A phenylalanine on a helix, just past a run of acidic residues, marks this site on the target, a nucleotidyltransferase domain-containing protein from Chloroflexota. The binder is a nanobody. Every structure and effect on binding described here is computed, not measured.

Target sequence: MQKRRTQLEAKFGRAWQVAEQGAALLKSEFGAERVAVFGSLLAPNLFHHRSDVDLAVWGLPEDDYFRAVGRLQSLDGQISVDLVVVEMASPRLQKKIAHEGKLL

Starting nanobody: QVQLQESGGGLVQAGGSLRLSCAASGRTSSIYIVGWFRQAPGKEREFVATISFSSGSTYYTDSVKGRFTISRDNAKNTVYLQMNSLKPDDTAVYYCAALLLLGRVSSDQPQIDYWGQGTQVTVSS

Numbering runs sequentially along each chain, without an antibody scheme. Every residue named from E62 to L93, including that phenylalanine, F66, is the target's, and all others are the binder's. Each candidate is made from and compared with the template, the best design so far.

## Candidate 1

Q: Is I33L+R104D an upgrade?

A: Yes, a predicted upgrade. In CDR1, I33 rests against target F66, and leucine keeps that contact while also reaching D63. Position 104 in CDR3 has no lasting contact with either charge. Elsewhere, Y32 gains a hydrogen bond to D63, while Q111 loses those to Y65 and the L83 backbone. Neither change can be credited alone, and both enter the template.

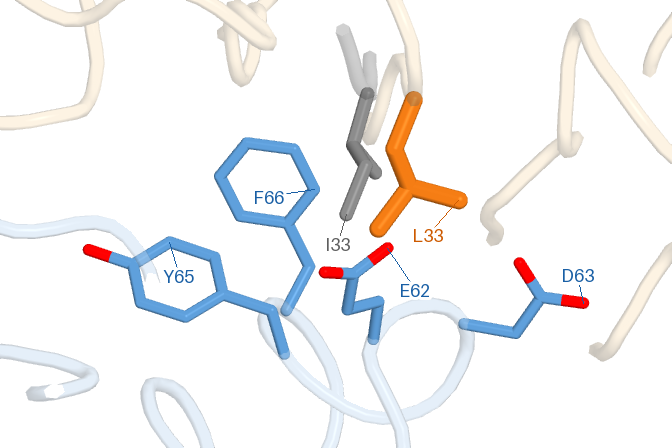
I33L, with the old side chain in gray, the new in orange, and target E62, D63, Y65 and F66 in blue. Here and below, any dashes link polar atoms that lie close in one sampled model; the text follows the consensus of the predictions, so the two can differ.

## Candidate 2

Q: Before I order G35R+I112F, is it predicted to hurt binding?

A: Yes, predicted binding suffers badly. G35 grazes target F66 and I112 lies against Y65 and V85, but the variant cannot be placed reliably. Both replacements are larger, so crowding is plausible.

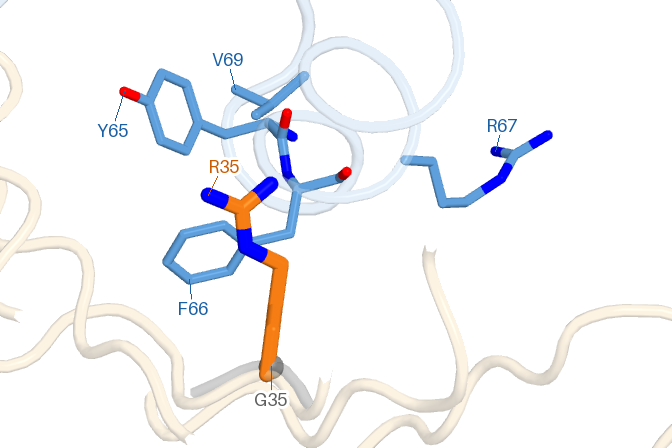
G35R, laid onto the template's pose, with target Y65, F66, R67 and V69.

## Candidate 3

Q: Should we expect the target to be bound less tightly after L33D+S52K+A98I?

A: Yes, far less tightly in the prediction. In the template, L33 meets target D63 and F66, S52 hydrogen-bonds to D63, and A98 skims F66. The variant has no trustworthy pose. A carboxylate between an aromatic ring and an acidic patch is one suspect.

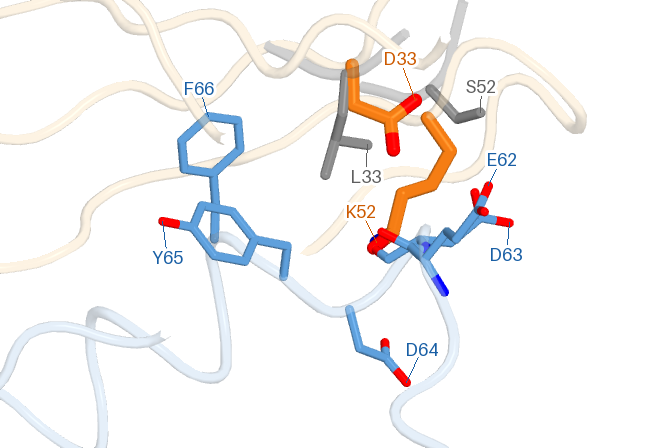
L33D+S52K beside target residues E62 through F66.

## Candidate 4

Q: Does Y59R+S107N+D113T improve complementarity at the interface?

A: Yes, modelled binding improves. In CDR2, Y59 leans on target R67, whereas arginine forms salt bridges with D63 and D64. Position 107 gains a backbone hydrogen bond to S90, and T113 keeps the aspartate's bond to Y65. The pose shifts, bringing L33, S52 and S55 onto E62. Matching the acidic patch with a positive charge probably helps, though it is not tested alone. All three changes carry forward.

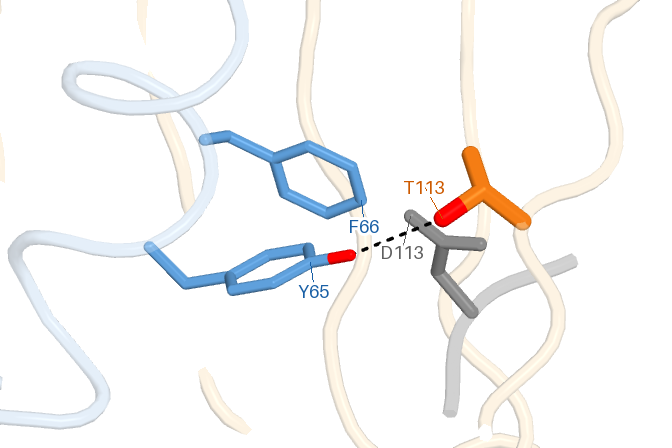
D113T with target Y65 and F66.

## Candidate 5

Q: Is A97Y an upgrade?

A: No, a large predicted downgrade. The methyl group of A97 sits against target F66, and with tyrosine no dependable pose emerges. The likely reason is that a second ring takes the space F66 needs.

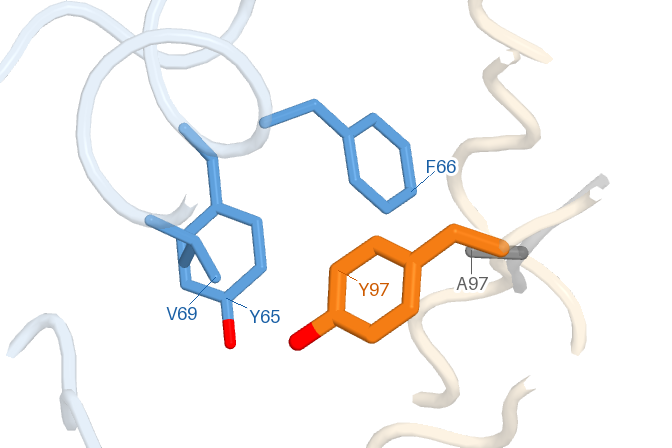
A97Y with target Y65, F66 and V69.

## Candidate 6

Q: Before T50I+L101P goes on the order sheet, does it hurt modelled binding?

A: Yes, modelled binding suffers greatly. I50 keeps the threonine's contact with target F66 and adds D63, but proline gives up most of the leucine's contact with M88, and the pose moves. Proline may also distort CDR3, although the two changes cannot be separated.

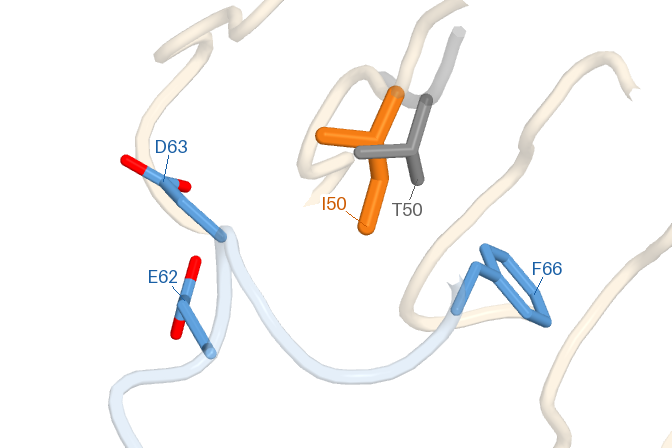
T50I with target E62, D63 and F66.

## Candidate 7

Q: Is the target predicted to be held less tightly after L99G?

A: Yes, the predicted hold is much weaker. L99 nestles against target Y65 and F66, while glycine only brushes F66. Y32, L33 and S55 also lose interactions with E62, and new contacts from S54 and P110 evidently do not compensate. The aromatic pair seems to need hydrophobic cover.

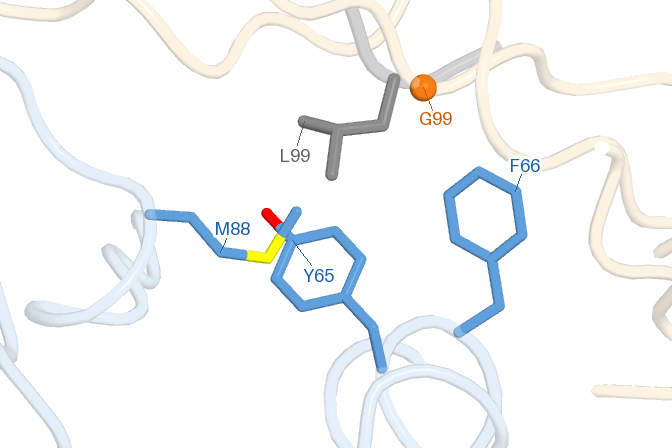
L99G with target Y65, F66 and M88.

## Candidate 8

Q: Does S55R+L99E+S106R make a better fit to the target?

A: No, computed binding worsens sharply. R55 loses the serine's hydrogen bond to target E62, and R106 finds no stable partner. E99 still lies against Y65 and F66 and even hydrogen-bonds to Y65. Burying a charge where leucine sat probably costs more than that bond returns, though the other changes may contribute.

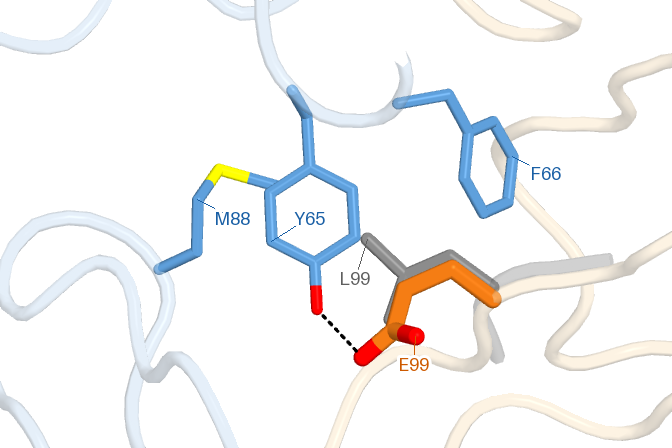
L99E with target Y65, F66 and M88.

## Candidate 9

Q: Is L33Y+T50V+R59P an upgrade?

A: No, the prediction is a steep downgrade. Y33 hydrogen-bonds to the backbone of target E62, but neighboring Y32 loses its hold on that residue. V50 stays against F66. Proline abolishes the salt bridges from R59 to D63 and D64, plausibly a major part of the loss.

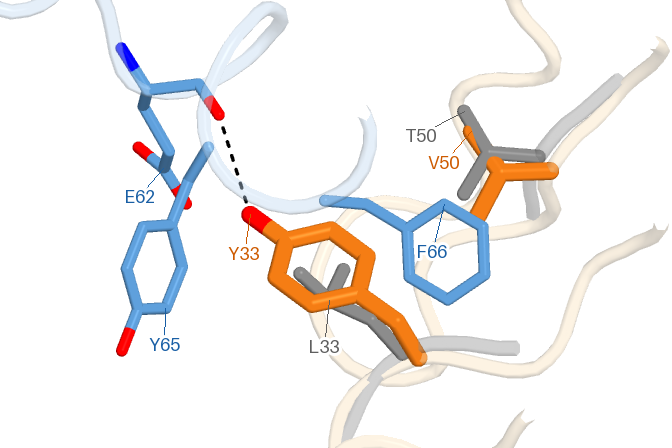
L33Y+T50V with target E62, Y65 and F66, the old binder laid onto the new pose.

## Candidate 10

Q: Before I order Y32G, should I expect it to hurt binding?

A: Yes, predicted binding suffers. Y32 hydrogen-bonds to target E62 and lies against both E62 and M88. Glycine scarcely reaches E62, and S55 loses its bond there too. Tyrosine seems to suit this spot because it can serve both a polar and a greasy neighbor.

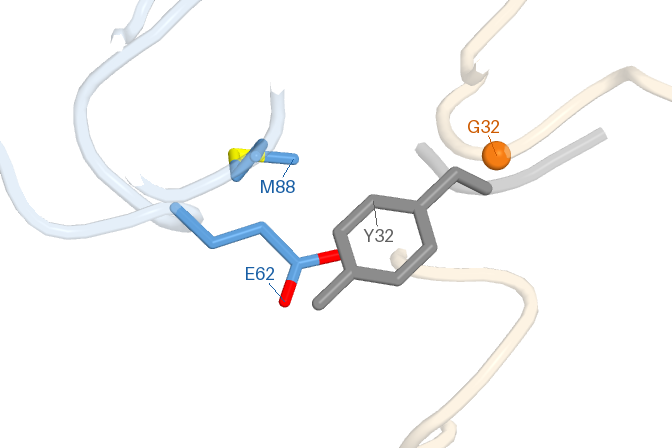
Y32G with target E62 and M88.

## Candidate 11

Q: Will the modelled grip on the target loosen after Y32S+L33Y+R59Y?

A: Yes, the modelled grip is far looser. S32 and Y59 both fall out of steady contact, giving up target E62, M88, D63 and D64. Y33 bonds to the E62 backbone, but S52, S55 and S57 lose their hydrogen bonds. Releasing so much of the acidic patch probably explains the result.

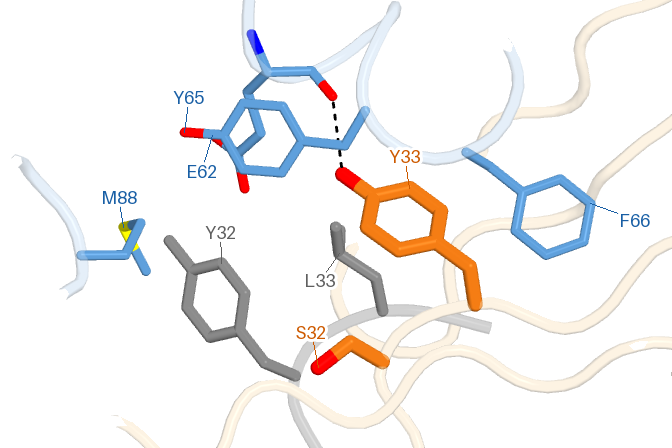
Y32S+L33Y with target E62, Y65, F66 and M88.

## Candidate 12

Q: Does S57R improve complementarity with the target?

A: No, predicted binding is about unchanged. A hydrogen bond to target D63 becomes a salt bridge, but binder R59 now sits near the like charge of target R67, which may cancel the benefit. The template keeps S57.

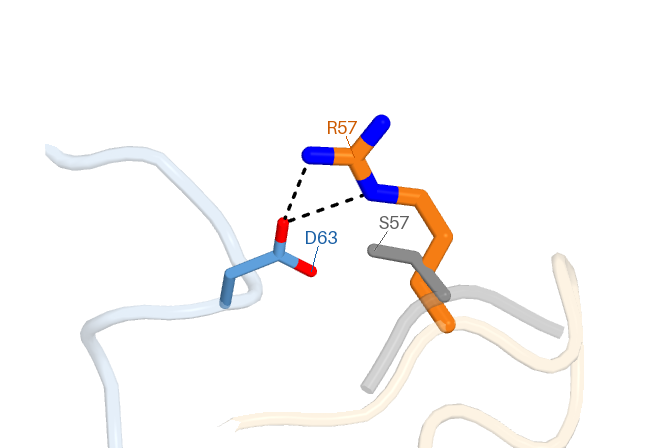
S57R with target D63.

## Candidate 13

Q: Is T50V+L101F an upgrade?

A: No, a large computed downgrade. V50 still meets target F66 and F101 still meets M88, while L33 leaves E62 and S54 gains a bond to it. These modest differences do not explain so large a drop.

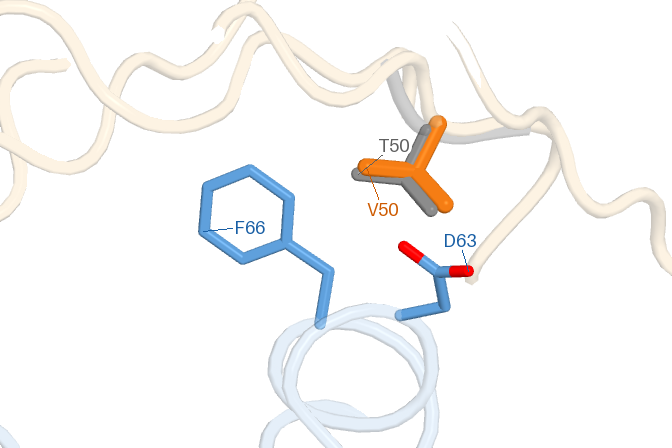
T50V with target D63 and F66.

## Candidate 14

Q: Before I put P110E on the order sheet, does it hurt predicted binding?

A: No, it is actually predicted to help. Proline only grazes target L93. Glutamate settles against S90 and L93 and hydrogen-bonds to the side chain and backbone of S90, both suitable donors for a carboxylate. Binder D104 also gains a salt bridge with R92, suggesting that this stretch of CDR3 is better anchored. P110E joins the template.

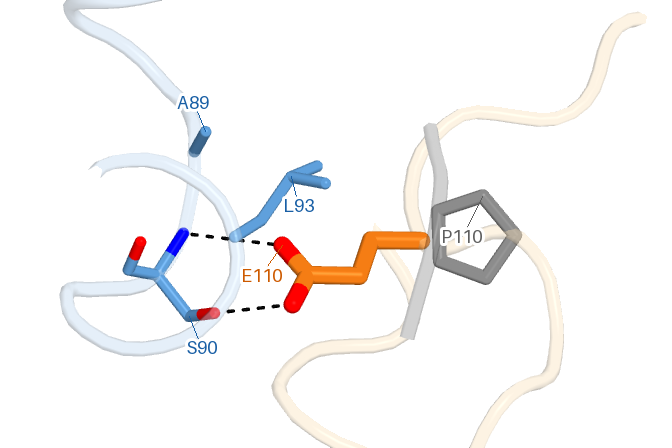
P110E with target A89, S90 and L93.

## Candidate 15

Q: Should we expect the target to be bound less tightly after S106N?

A: No, about equally tightly in the prediction. Serine hardly reaches target R92 and asparagine makes no lasting contact, so little seems to be at stake. The template keeps S106.

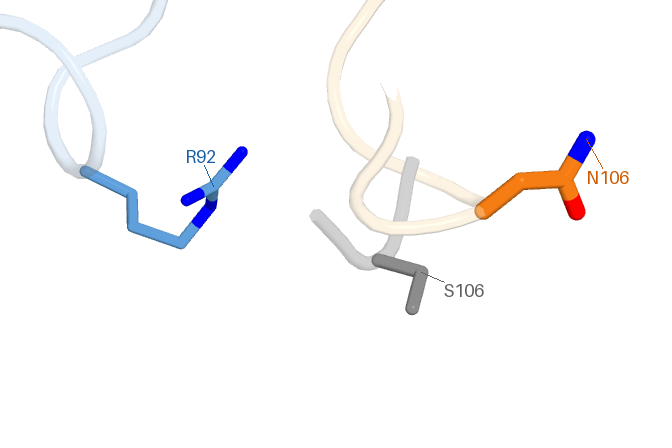
S106N with target R92.

## Candidate 16

Q: Does S57G+E110R improve the fit at the interface?

A: No, modelled binding worsens. Glycine drops the hydrogen bond to target D63, R110 lets go of S90 and L93, and the bridge from D104 to R92 disappears. Arginine cannot accept hydrogen bonds as glutamate does and may be repelled by R92, though either change could contribute.

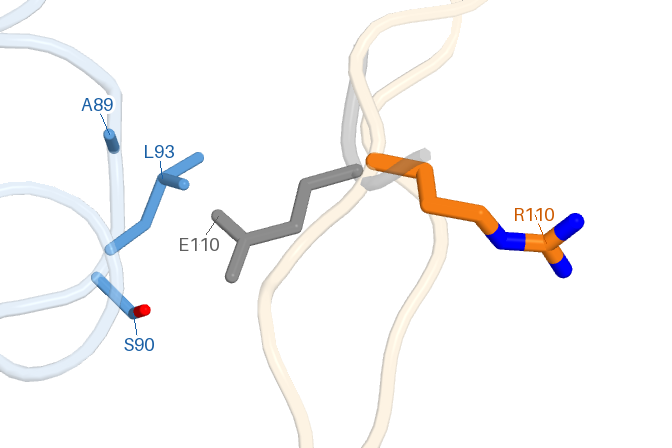
E110R with target A89, S90 and L93.

## Candidate 17

Q: Is G35M+A97R an upgrade?

A: No, a severe predicted downgrade. G35 and A97 both border target F66, and with long side chains there the binder finds no convincing placement. As in candidates 2 and 5, the room for the ring is probably filled.

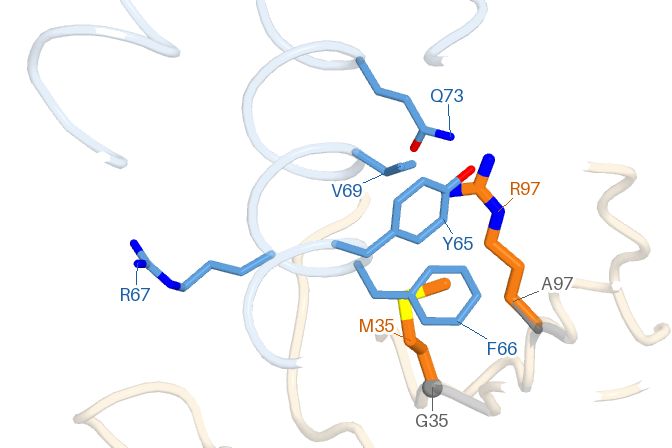
G35M+A97R, laid onto the template's pose, with target Y65, F66, R67, V69 and Q73.

## Candidate 18

Q: Before I order S106N+E110S+T113F, is it expected to hurt binding?

A: Yes, computed binding suffers. N106 gains a backbone hydrogen bond to target R92, and F113 spreads from F66 onto Y65 and V69. However, S110 keeps the bond to the S90 backbone while losing the side-chain bond and L93. D104 also leaves R92, and L99 leaves F66. Since S106N alone is neutral, the other two changes are the likelier causes.

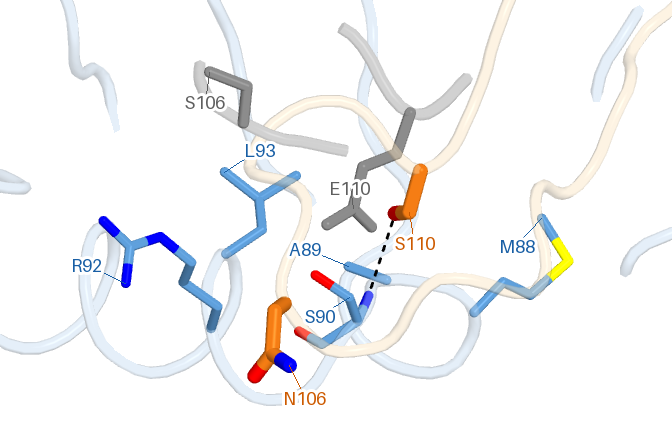
S106N+E110S with target M88, A89, S90, R92 and L93.

## Candidate 19

Q: Is the target predicted to be bound less tightly after S57M+L101G?

A: Yes, predicted binding is far weaker. Methionine touches target D63 without the serine's hydrogen bond, glycine loses the leucine's faint contact with M88, and D104 parts from R92. With so little direct contact in this template, L101 may matter by shaping CDR3, though it is never changed alone.

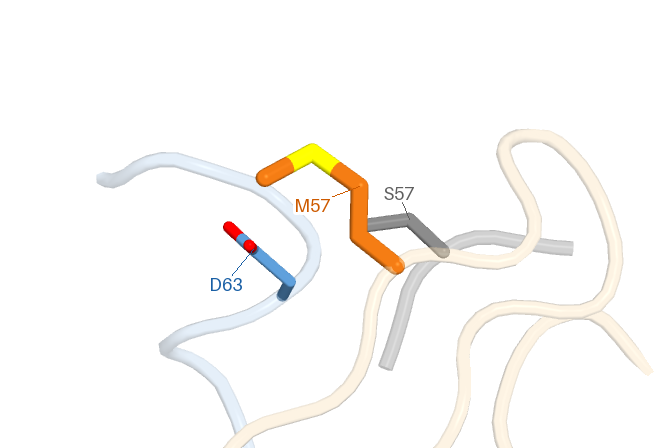
S57M with target D63.

## What the target wants

The best design is candidate 14, carrying I33L+Y59R+R104D+S107N+P110E+D113T. It is predicted to bind far better than the starting nanobody, with a confidently modelled interface.

Final sequence: QVQLQESGGGLVQAGGSLRLSCAASGRTSSIYLVGWFRQAPGKEREFVATISFSSGSTRYTDSVKGRFTISRDNAKNTVYLQMNSLKPDDTAVYYCAALLLLGDVSNDQEQITYWGQGTQVTVSS

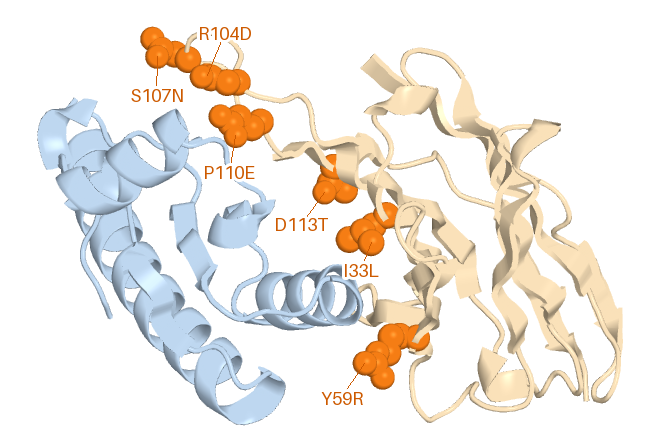
The final complex, with the target pale blue, the binder pale orange, and side chains that differ from the start as orange spheres.

The predictions favor a roomy, mostly hydrophobic cradle for target F66, formed by binder L33, F37, F47, T50, A97, L99 and T113. Single changes support a small residue at 97 and a nonpolar side chain like leucine at 99. Keeping G35 small also looks prudent, on evidence from combinations.

At target E62 and D63, they favor hydrogen-bond donors and a well-placed positive charge: Y32, which also covers M88, serines at 52, 55 and 57, and R59. Another arginine at 57 adds no clear benefit. Around target S90 and R92 the preference reverses, and acidic E110 and D104 fit.

The predictions argue against bulk at 35 or 97, glycine at 32 or 99, and probably charge at 33 or 99. Every combination that replaces T50, R59, L101 or E110 also fares worse, so these are best retained even though those losses cannot be pinned on a single change.